# Side-chain replacements in an antibody Fv against a Bacteroidales acyl carrier protein

An exposed phenylalanine on a helix is the most distinctive residue of this site on the target, an acyl carrier protein from Bacteroidales. It belongs to a hydrophobic patch bordered by a cluster of glutamates.

Target sequence: MTREDIIAKVNSLLAEEFEIEESEFAPDANLKDTLQLDSINLVDLIALVQFNYKVTIPVEDLKKIQTFDNLYDYIFEHQAA

Starting antibody: VH: EVQLQQSGAELVKPGSSVKISCKTSGDTFTDYTMNWVKQSHGKSLEWIGNIDGKNGVTRYNQKFKGKATLTVDKSSSTAYIQLNSLTSEDSAVYYCARHPRRLLARLLNPDNYWGQGTTLTVSS VL: DIVMTQSPASLSASVGDTVTITCRASEFIGATLTWYQQKQGGSPQLLVYAADRLADAVPSRFSGSGSGTQFSLKINRLQPEDFGTYYCQHISSKSSAFGGGTKLEIK

Structure prediction before any mutation:
């Protein structure tokens, strides 16, 4: 998938799961603040990515994923060849 | 055990309306969407629409807008489909089926229950 | 609107055969694909959810695979009780789409 395809589909999945409007998803916005995540439902985000993109996010990489752009880049860079 | 029990078969005249019920027993109604599906004899399944058991929001297949109206009664855990201005093309088996309302819940759980179906015959 | 294209429309096979049914989505759906079996006179019964997860009490000779836009249901060592019609479905909170179905007849 291209990065543009990833953005469109990730935003759709997140909006559906967390019941937040896609218009609130600015690329540089903080994921946890925008999606109203806590430590319990952060696991839900990771599971959605793993189920739909087959991308595993190890604990050590969570710190690198703070904004929506960070998430899109992570998925794009780790999607299967 | 969760069961979806639909109302009985209907034989009706063209131009009339019918209301089919789907009662859920054994579980929480508000965590699910109730979906309605049409199957004409010898044909595939067609999605009609769904209704959110928590907030009552409806979504319709464009083909069925104006034909079908979906409602719920939370106090009785019952969903309804009303079909209007019936023609012979509306003769089919109608199913209710529930799915978890959250995307992740649908991916993690096999919770996918169907009613037994309601046969509607529209005869002139 | 998402369109599910299912093939073949019908299939004849012998007991003991292995068969594969395919389903293609018109756009990316990730893992949000479900497989059903419908026997004559009955409602659809869940076989596979989340593309590749087998529902409870479904025999291990059934398996689902695929993600994204391409999906398959495989039935190994076909049994007499496996005849019927098979459907794929994509489900979201806002809409749903079924494949056209595959009628499996056992010789």
């Amino acid at each position: 998938m291209t990065r543009e395809d990833i953005i469109a589909k990730v935003n759709s999945l997140l909006a559906e799961e967390f019941e937040i409007e896609e218009s609130e998803f600015a690329p540089d916005a903080n994921l946890k603040d925008t999606l109203q995540l806590d430590s319990i439902n952060l696991v839900d985000l990771i599971a959605l990515v793993q189920f739909n993109y087959k991308v595993t996010i190890p604990v050590e990489d969570l710190k690198k994923i703070q904004t929506f752009d960070n998430l899109y880049d992570y998925i794009f860079e780790h999607q299967a060849a | 055990e969760v069961q979806l029990q639909q109302s009985g078969a209907e034989l009706v005249k063209p131009g009339s309306s019918v209301k089919i019920s789907c009662k859920t027993s054994g579980d929480t109604f508000t965590d699910y969407t109730m979906n309605w599906v049409k199957q004409s004899h010898g044909k595939s399944l067609e999605w009609i629409g769904n209704i959110d058991g928590k907030n009552g929001v409806t979504r319709y297949n464009q083909k069925f807008k104006g034909k079908a109206t979906l409602t719920v009664d939370k106090s009785s855990s019952t969903a309804y489909i009303q079909l209007n201005s019936l023609t012979s093309e509306d003769s089919a088996v109608y199913y209710c089926a529930r799915h978890p309302r959250r995307l992740l819940a649908r991916l993690l759980n096999p919770d996918n229950y169907w009613g037994q179906g309601t046969t509607l015959t529209v005869s002139s | 609107d998402i369109v599910m294209t299912q093939s073949p429309a019908s299939l004849s096979a012998s007991v003991g055969d292995t068969v594969t049914i395919t389903c293609r989505a018109s756009e990316f759906i990730g893992a949000t694909l479900t497989w059903y079996q419908q026997k004559q006179g009955g409602s659809p019964q869940l076989l596979v959810y989340a593309a590749d997860r087998l529902a409870d009490a479904v025999p291990s000779r059934f398996s689902g695979s695929g993600s994204g836009t391409q999906f398959s249901l495989k039935i190994n060592r076909l049994q007499p009780e496996d005849f019927g019609t098979y459907y794929c479905q994509h489900i979201s909170s806002k809409s749903s789409a079924f494949g056209g179905g595959t009628k499996l007849e056992i010789k």

All structures and changes in binding are computational predictions, and none has been checked by experiment. Numbering is sequential along each chain; antibody residues are marked VH or VL, and unmarked residues belong to the target.

Initially, leucines of CDR-H3 cover F51 and L48, arginines of the same loop pair with E16, E17 and E19, and VL reaches surrounding residues such as K9, N52 and Y53. Each mutant is made from and compared with the working design, the best so far, and only improvements are carried forward.

## 1. VL A31L, T32G and S93L

The backbone of VL A31 hydrogen-bonds to N52, VL T32 grazes N52, and VL S93 hydrogen-bonds to E16. For this mutant, we would expect binding to be far weaker than the working design's. No reliable complex emerges, and the loss cannot be divided among the replacements.

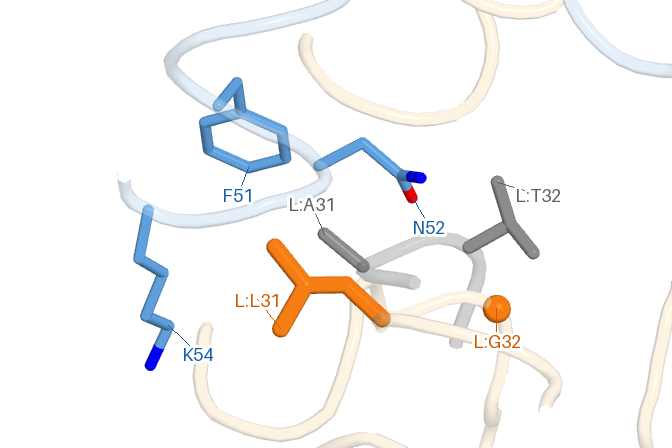
VL A31L and VL T32G near F51, N52 and K54, with old side chains gray, new ones orange and target residues blue. In every panel, a dashed line is a polar contact in that particular model; the text follows the consensus of the predictions, so the two can differ.

## 2. VH L107M with VL F28H and S93N

VH L107 rests on F51, VL F28 lies against M1, K9 and Y53, and VL S93 bonds to E16. With all three replacements in place, the target is predicted to be engaged about as well as before, so none is kept. VH M107 adds contact with N52, VL H28 loses K9, and VL N93 hydrogen-bonds to E16 through its backbone alone. Gains and losses may cancel.

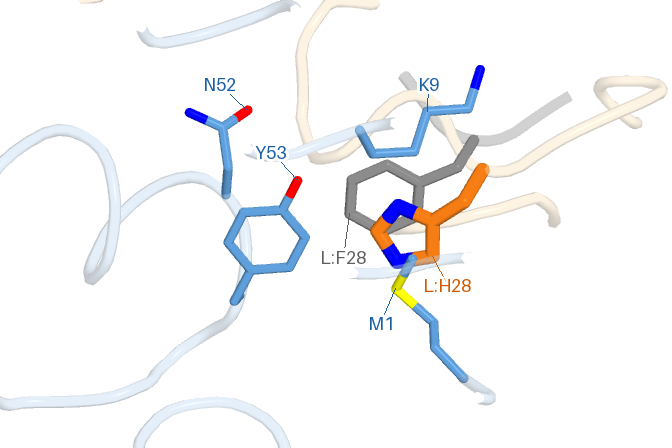
VL F28H with M1, K9, N52 and Y53.

## 3. VL D52E

VL D52 only just reaches K54. The mutant's computed affinity is about the same as the working design's, and the aspartate stays. The longer glutamate forms a salt bridge with K54, but an ion pair at the rim may scarcely repay the cost of displacing water.

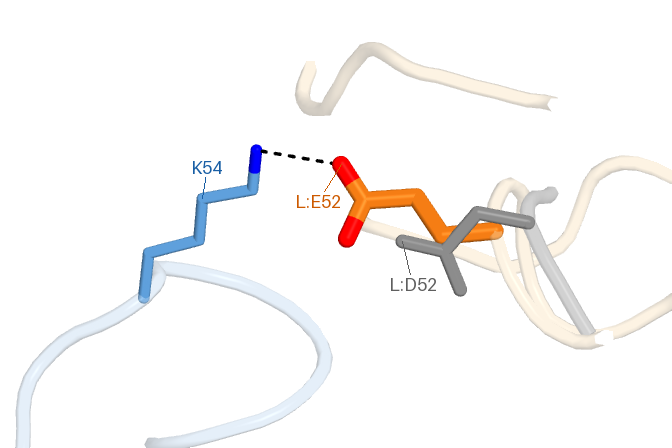
VL D52E beside K54.

## 4. VH R101K, R102F and L108F

VH R101 and VH R102 form salt bridges with E19 and E17 respectively, while VH L108 touches F51. The modelled interaction loses much of its strength against the working design. The mutant cannot be placed with confidence. Removing the charge facing E17 is a plausible cause, though it is not tested alone.

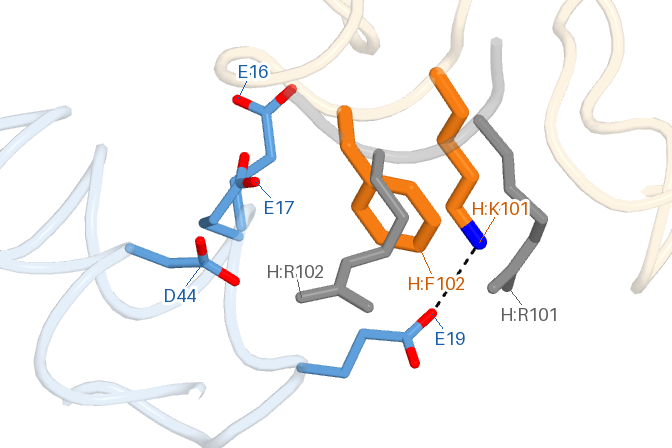
VH R102F and VH R101K with E16, E17, E19 and D44.

## 5. VL T32I, S92R and S93N

VL T32 and VL S92 make only marginal contact with N52 and E16 respectively, whereas VL S93 bonds to E16. The predicted outcome is an improvement, and this mutant becomes the working design.

VL R92 forms a salt bridge with E16 and hydrogen-bonds to the side chain and backbone of S12. VL I32 settles against N52, VL N93 keeps the backbone bond to E16, and VH R102 gains a salt bridge with D44. A long cationic side chain seems well suited to this acidic edge, but the credit belongs to the set.

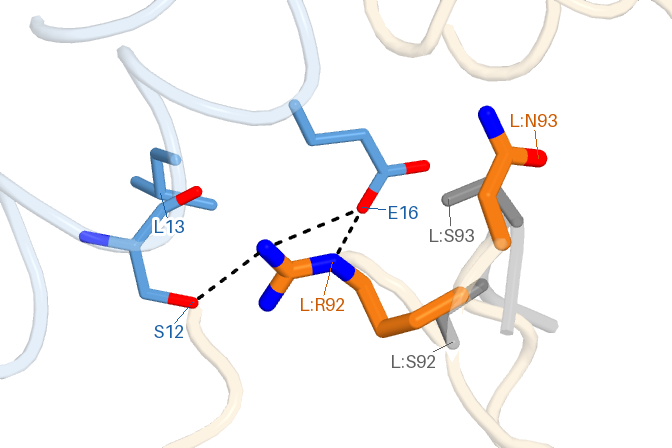
VL S92R and VL S93N with S12, L13 and E16.

## 6. VL I29K

VL I29 lightly brushes N52. Relative to the working design, the replacement is predicted to make the antibody a much poorer binder. The binding geometry shifts, leaving the lysine hardly touching S12 and E22. VL E27 loses its salt bridge with K9, and VL F28 loses M1 and a backbone bond to K9. The isoleucine probably supports the shape of CDR-L1.

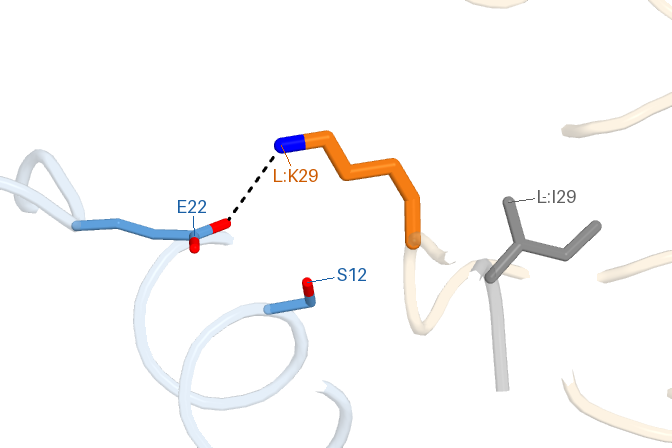
VL I29K near S12 and E22, with the earlier binder superposed on the new arrangement.

## 7. VH R101E with VL G30N and R92S

VH R101 pairs with E19, VL G30 skims N52, and VL R92 holds S12 and E16. We would expect this mutant to bind far more weakly than the working design. Its contacts are uncertain, but removing two arginines and placing a carboxylate near E19 probably spoils the charge match.

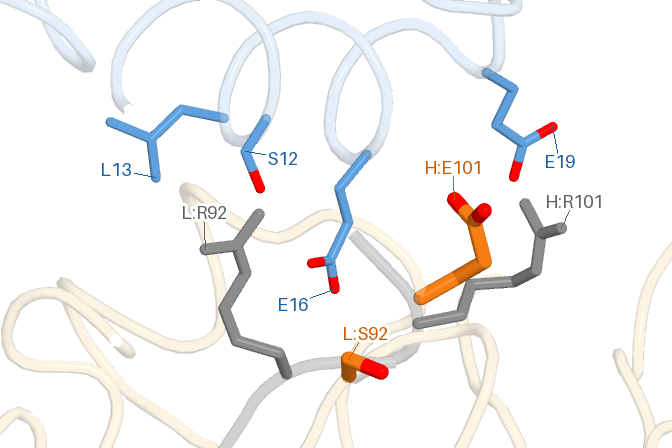
VL R92S and VH R101E with S12, L13, E16 and E19.

## 8. VH L103F

VH L103 nestles among L13, E16 and L48, with its backbone bonded to E17. With phenylalanine in place, modelled engagement is far worse. The antibody shifts, and the ring lies against E17, A47, L48 and F51. New salt bridges form, but those from VH R101 to E19 and VH R102 to E17 break, as does the backbone bond from VH L104 to E17. The ring appears too bulky for the leucine's niche.

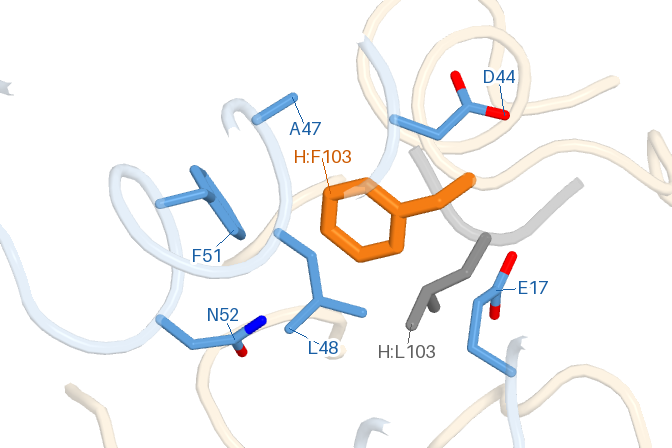
VH L103F with E17, D44, A47, L48, F51 and N52, the earlier binder superposed on the new arrangement.

## 9. VH L107M

In the working design, VH L107 now sits only loosely against L48, F51 and N52. The mutant's predicted affinity is higher, and the replacement is carried forward. Methionine fits against F51 and N52, although VL F28 loses its backbone bond to K9. The flexible, unbranched chain probably follows this surface more closely, a benefit that the different context of mutant 2 may mask.

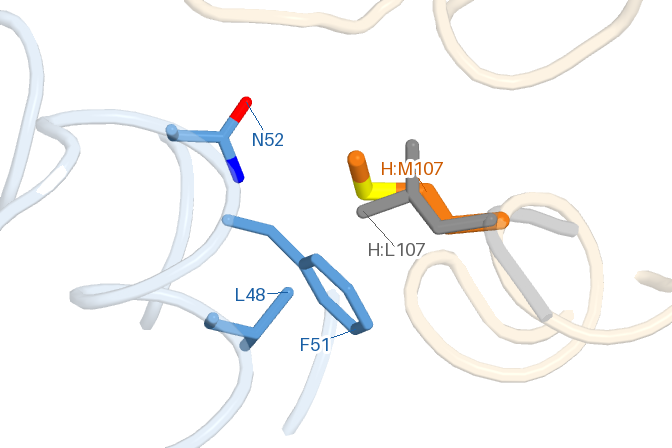
VH L107M with L48, F51 and N52.

## 10. VH R101G and L104R with VL N93L

VH R101 pairs with E19, VH L104 covers D44, A47, L48 and F51, and VL N93 bonds to E16. The computed interaction is much weakened relative to the working design, and no dependable structure results. Lost polar contacts and a charge introduced on the hydrophobic patch could both contribute.

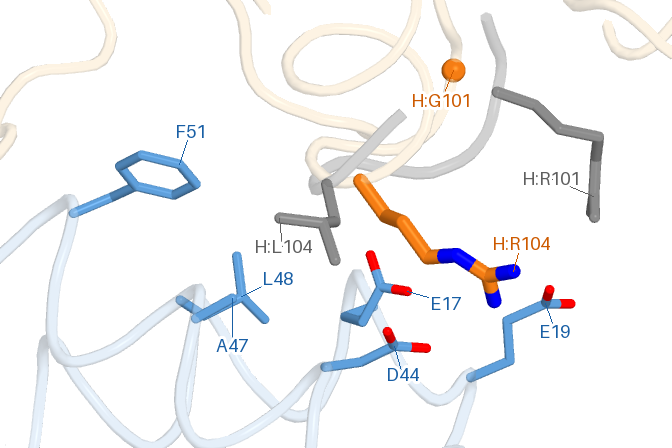
VH L104R and VH R101G overlaid on the earlier complex, with E17, E19, D44, A47, L48 and F51.

## 11. VH H99S

VH H99 makes no consistent contact with the target. The predicted outcome for engagement is a large loss. The mutant has no well-defined placement, and direct contacts do not explain the result. The histidine may brace the base of CDR-H3.

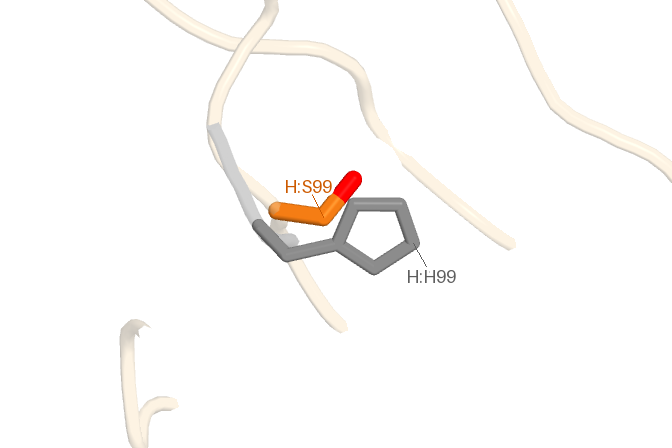
VH H99S overlaid on the earlier complex, with no target residue near enough to show.

## 12. VH L104Q

VH L104 lies across D44, A47, L48 and F51, and its backbone bonds to E17. Glutamine is expected to make the antibody a far poorer binder than the working design. New contacts cannot be assigned reliably. Because glutamine is similar in size but polar, the position probably needs a hydrophobic side chain, consistent with mutant 10.

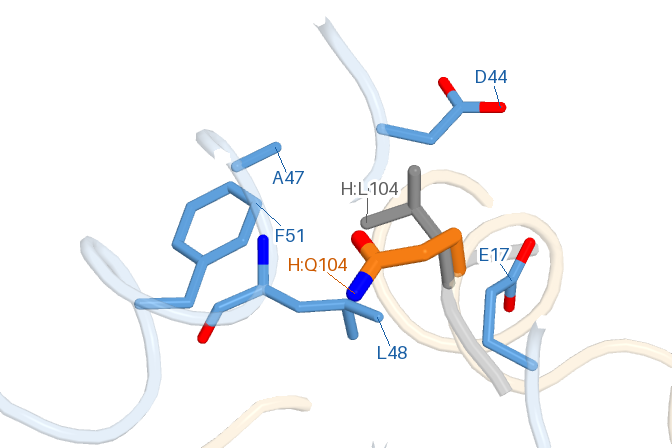
VH L104Q overlaid on the earlier complex, with E17, D44, A47, L48 and F51.

## 13. VL F28L

VL F28 contacts M1, K9 and Y53. For the leucine mutant, we would expect weaker binding than the working design's. Leucine keeps M1 and reaches D5 but gives up K9 and Y53, suggesting that a flat ring fits better beside the tyrosine.

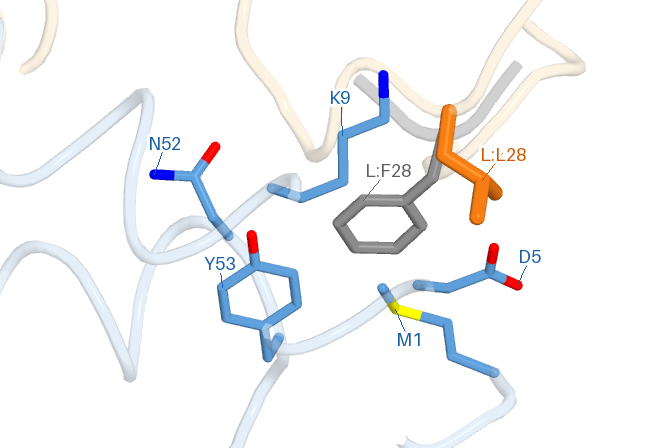
VL F28L with M1, D5, K9, N52 and Y53.

## 14. VL F28Y, I32R and D52E

VL F28 meets M1, K9 and Y53, VL I32 rests on N52, and VL D52 grazes K54. With these replacements, the target is predicted to be engaged far worse, and the complex is poorly defined. Since VL D52E alone is roughly neutral in an earlier background, suspicion falls on the other two, which cannot be separated.

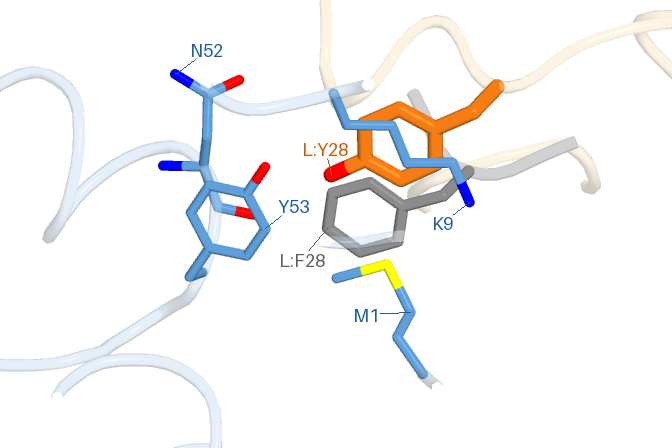
VL F28Y with M1, K9, N52 and Y53.

## 15. VL G30R

VL G30 makes a glancing contact with N52. The mutant's computed affinity is far lower than the working design's, and its orientation on the target is unresolved. There may be no room for arginine, or the loop may need a backbone conformation that favors glycine.

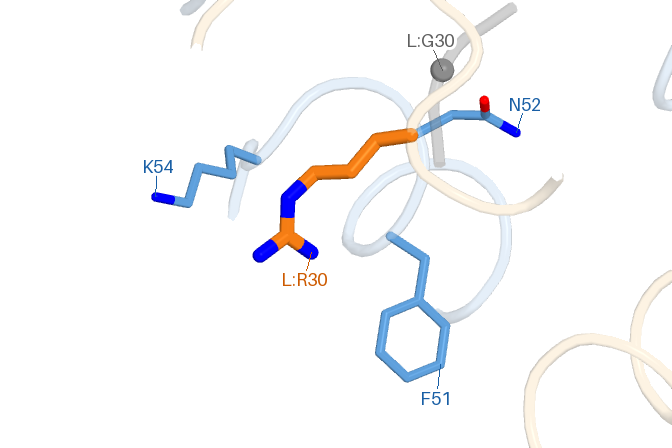
VL G30R with F51, N52 and K54.

## 16. VL F28H

VL F28 still lies against M1, K9 and Y53. The modelled interaction gains strength over the working design, and the replacement is kept. Histidine retains M1 and Y53 but not K9, as in mutant 2, where the combination is neutral. The contacts do not explain the gain, although a smaller, more polar ring may suit this edge while preserving the Y53 contact that leucine loses.

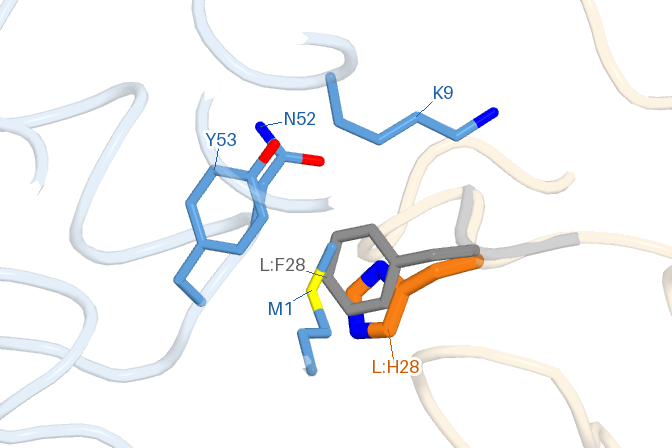
VL F28H with M1, K9, N52 and Y53.

## The resulting design and what the target favors

The best design overall is mutant 16, which carries VH L107M, VL F28H, VL T32I, VL S92R and VL S93N. Its interface is modelled with confidence, and it is predicted to bind far better than the starting antibody.

Final sequence: VH: EVQLQQSGAELVKPGSSVKISCKTSGDTFTDYTMNWVKQSHGKSLEWIGNIDGKNGVTRYNQKFKGKATLTVDKSSSTAYIQLNSLTSEDSAVYYCARHPRRLLARMLNPDNYWGQGTTLTVSS VL: DIVMTQSPASLSASVGDTVTITCRASEHIGAILTWYQQKQGGSPQLLVYAADRLADAVPSRFSGSGSGTQFSLKINRLQPEDFGTYYCQHIRNKSSAFGGGTKLEIK

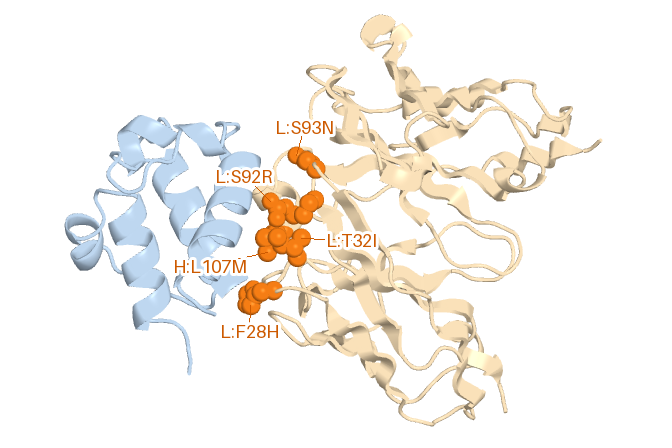
The final complex, with the target pale blue, the antibody pale orange and side chains changed from the start as orange spheres.

The predictions favor a hydrophobic center over L13, L48 and F51, with leucines at VH 103 and VH 104 and methionine at VH 107, alongside the retained VH L108. Next to it, they favor positive charge: arginines at VH 101, VH 102, VH 106 and VL 92 pair with E16, E17, E19 and D44, although none is varied alone. At the rim, the preferred design has a small ring at VL 28 against M1 and Y53, isoleucine at VL 32 against N52, and a polar residue at VL 93 beside E16.

The predictions argue against aromatic bulk at VH 103, polarity at VH 104, and combinations that strip arginines from the acidic cluster. They also favor keeping VH H99, VL I29 and VL G30, which hardly meet the target but may shape the loops that do.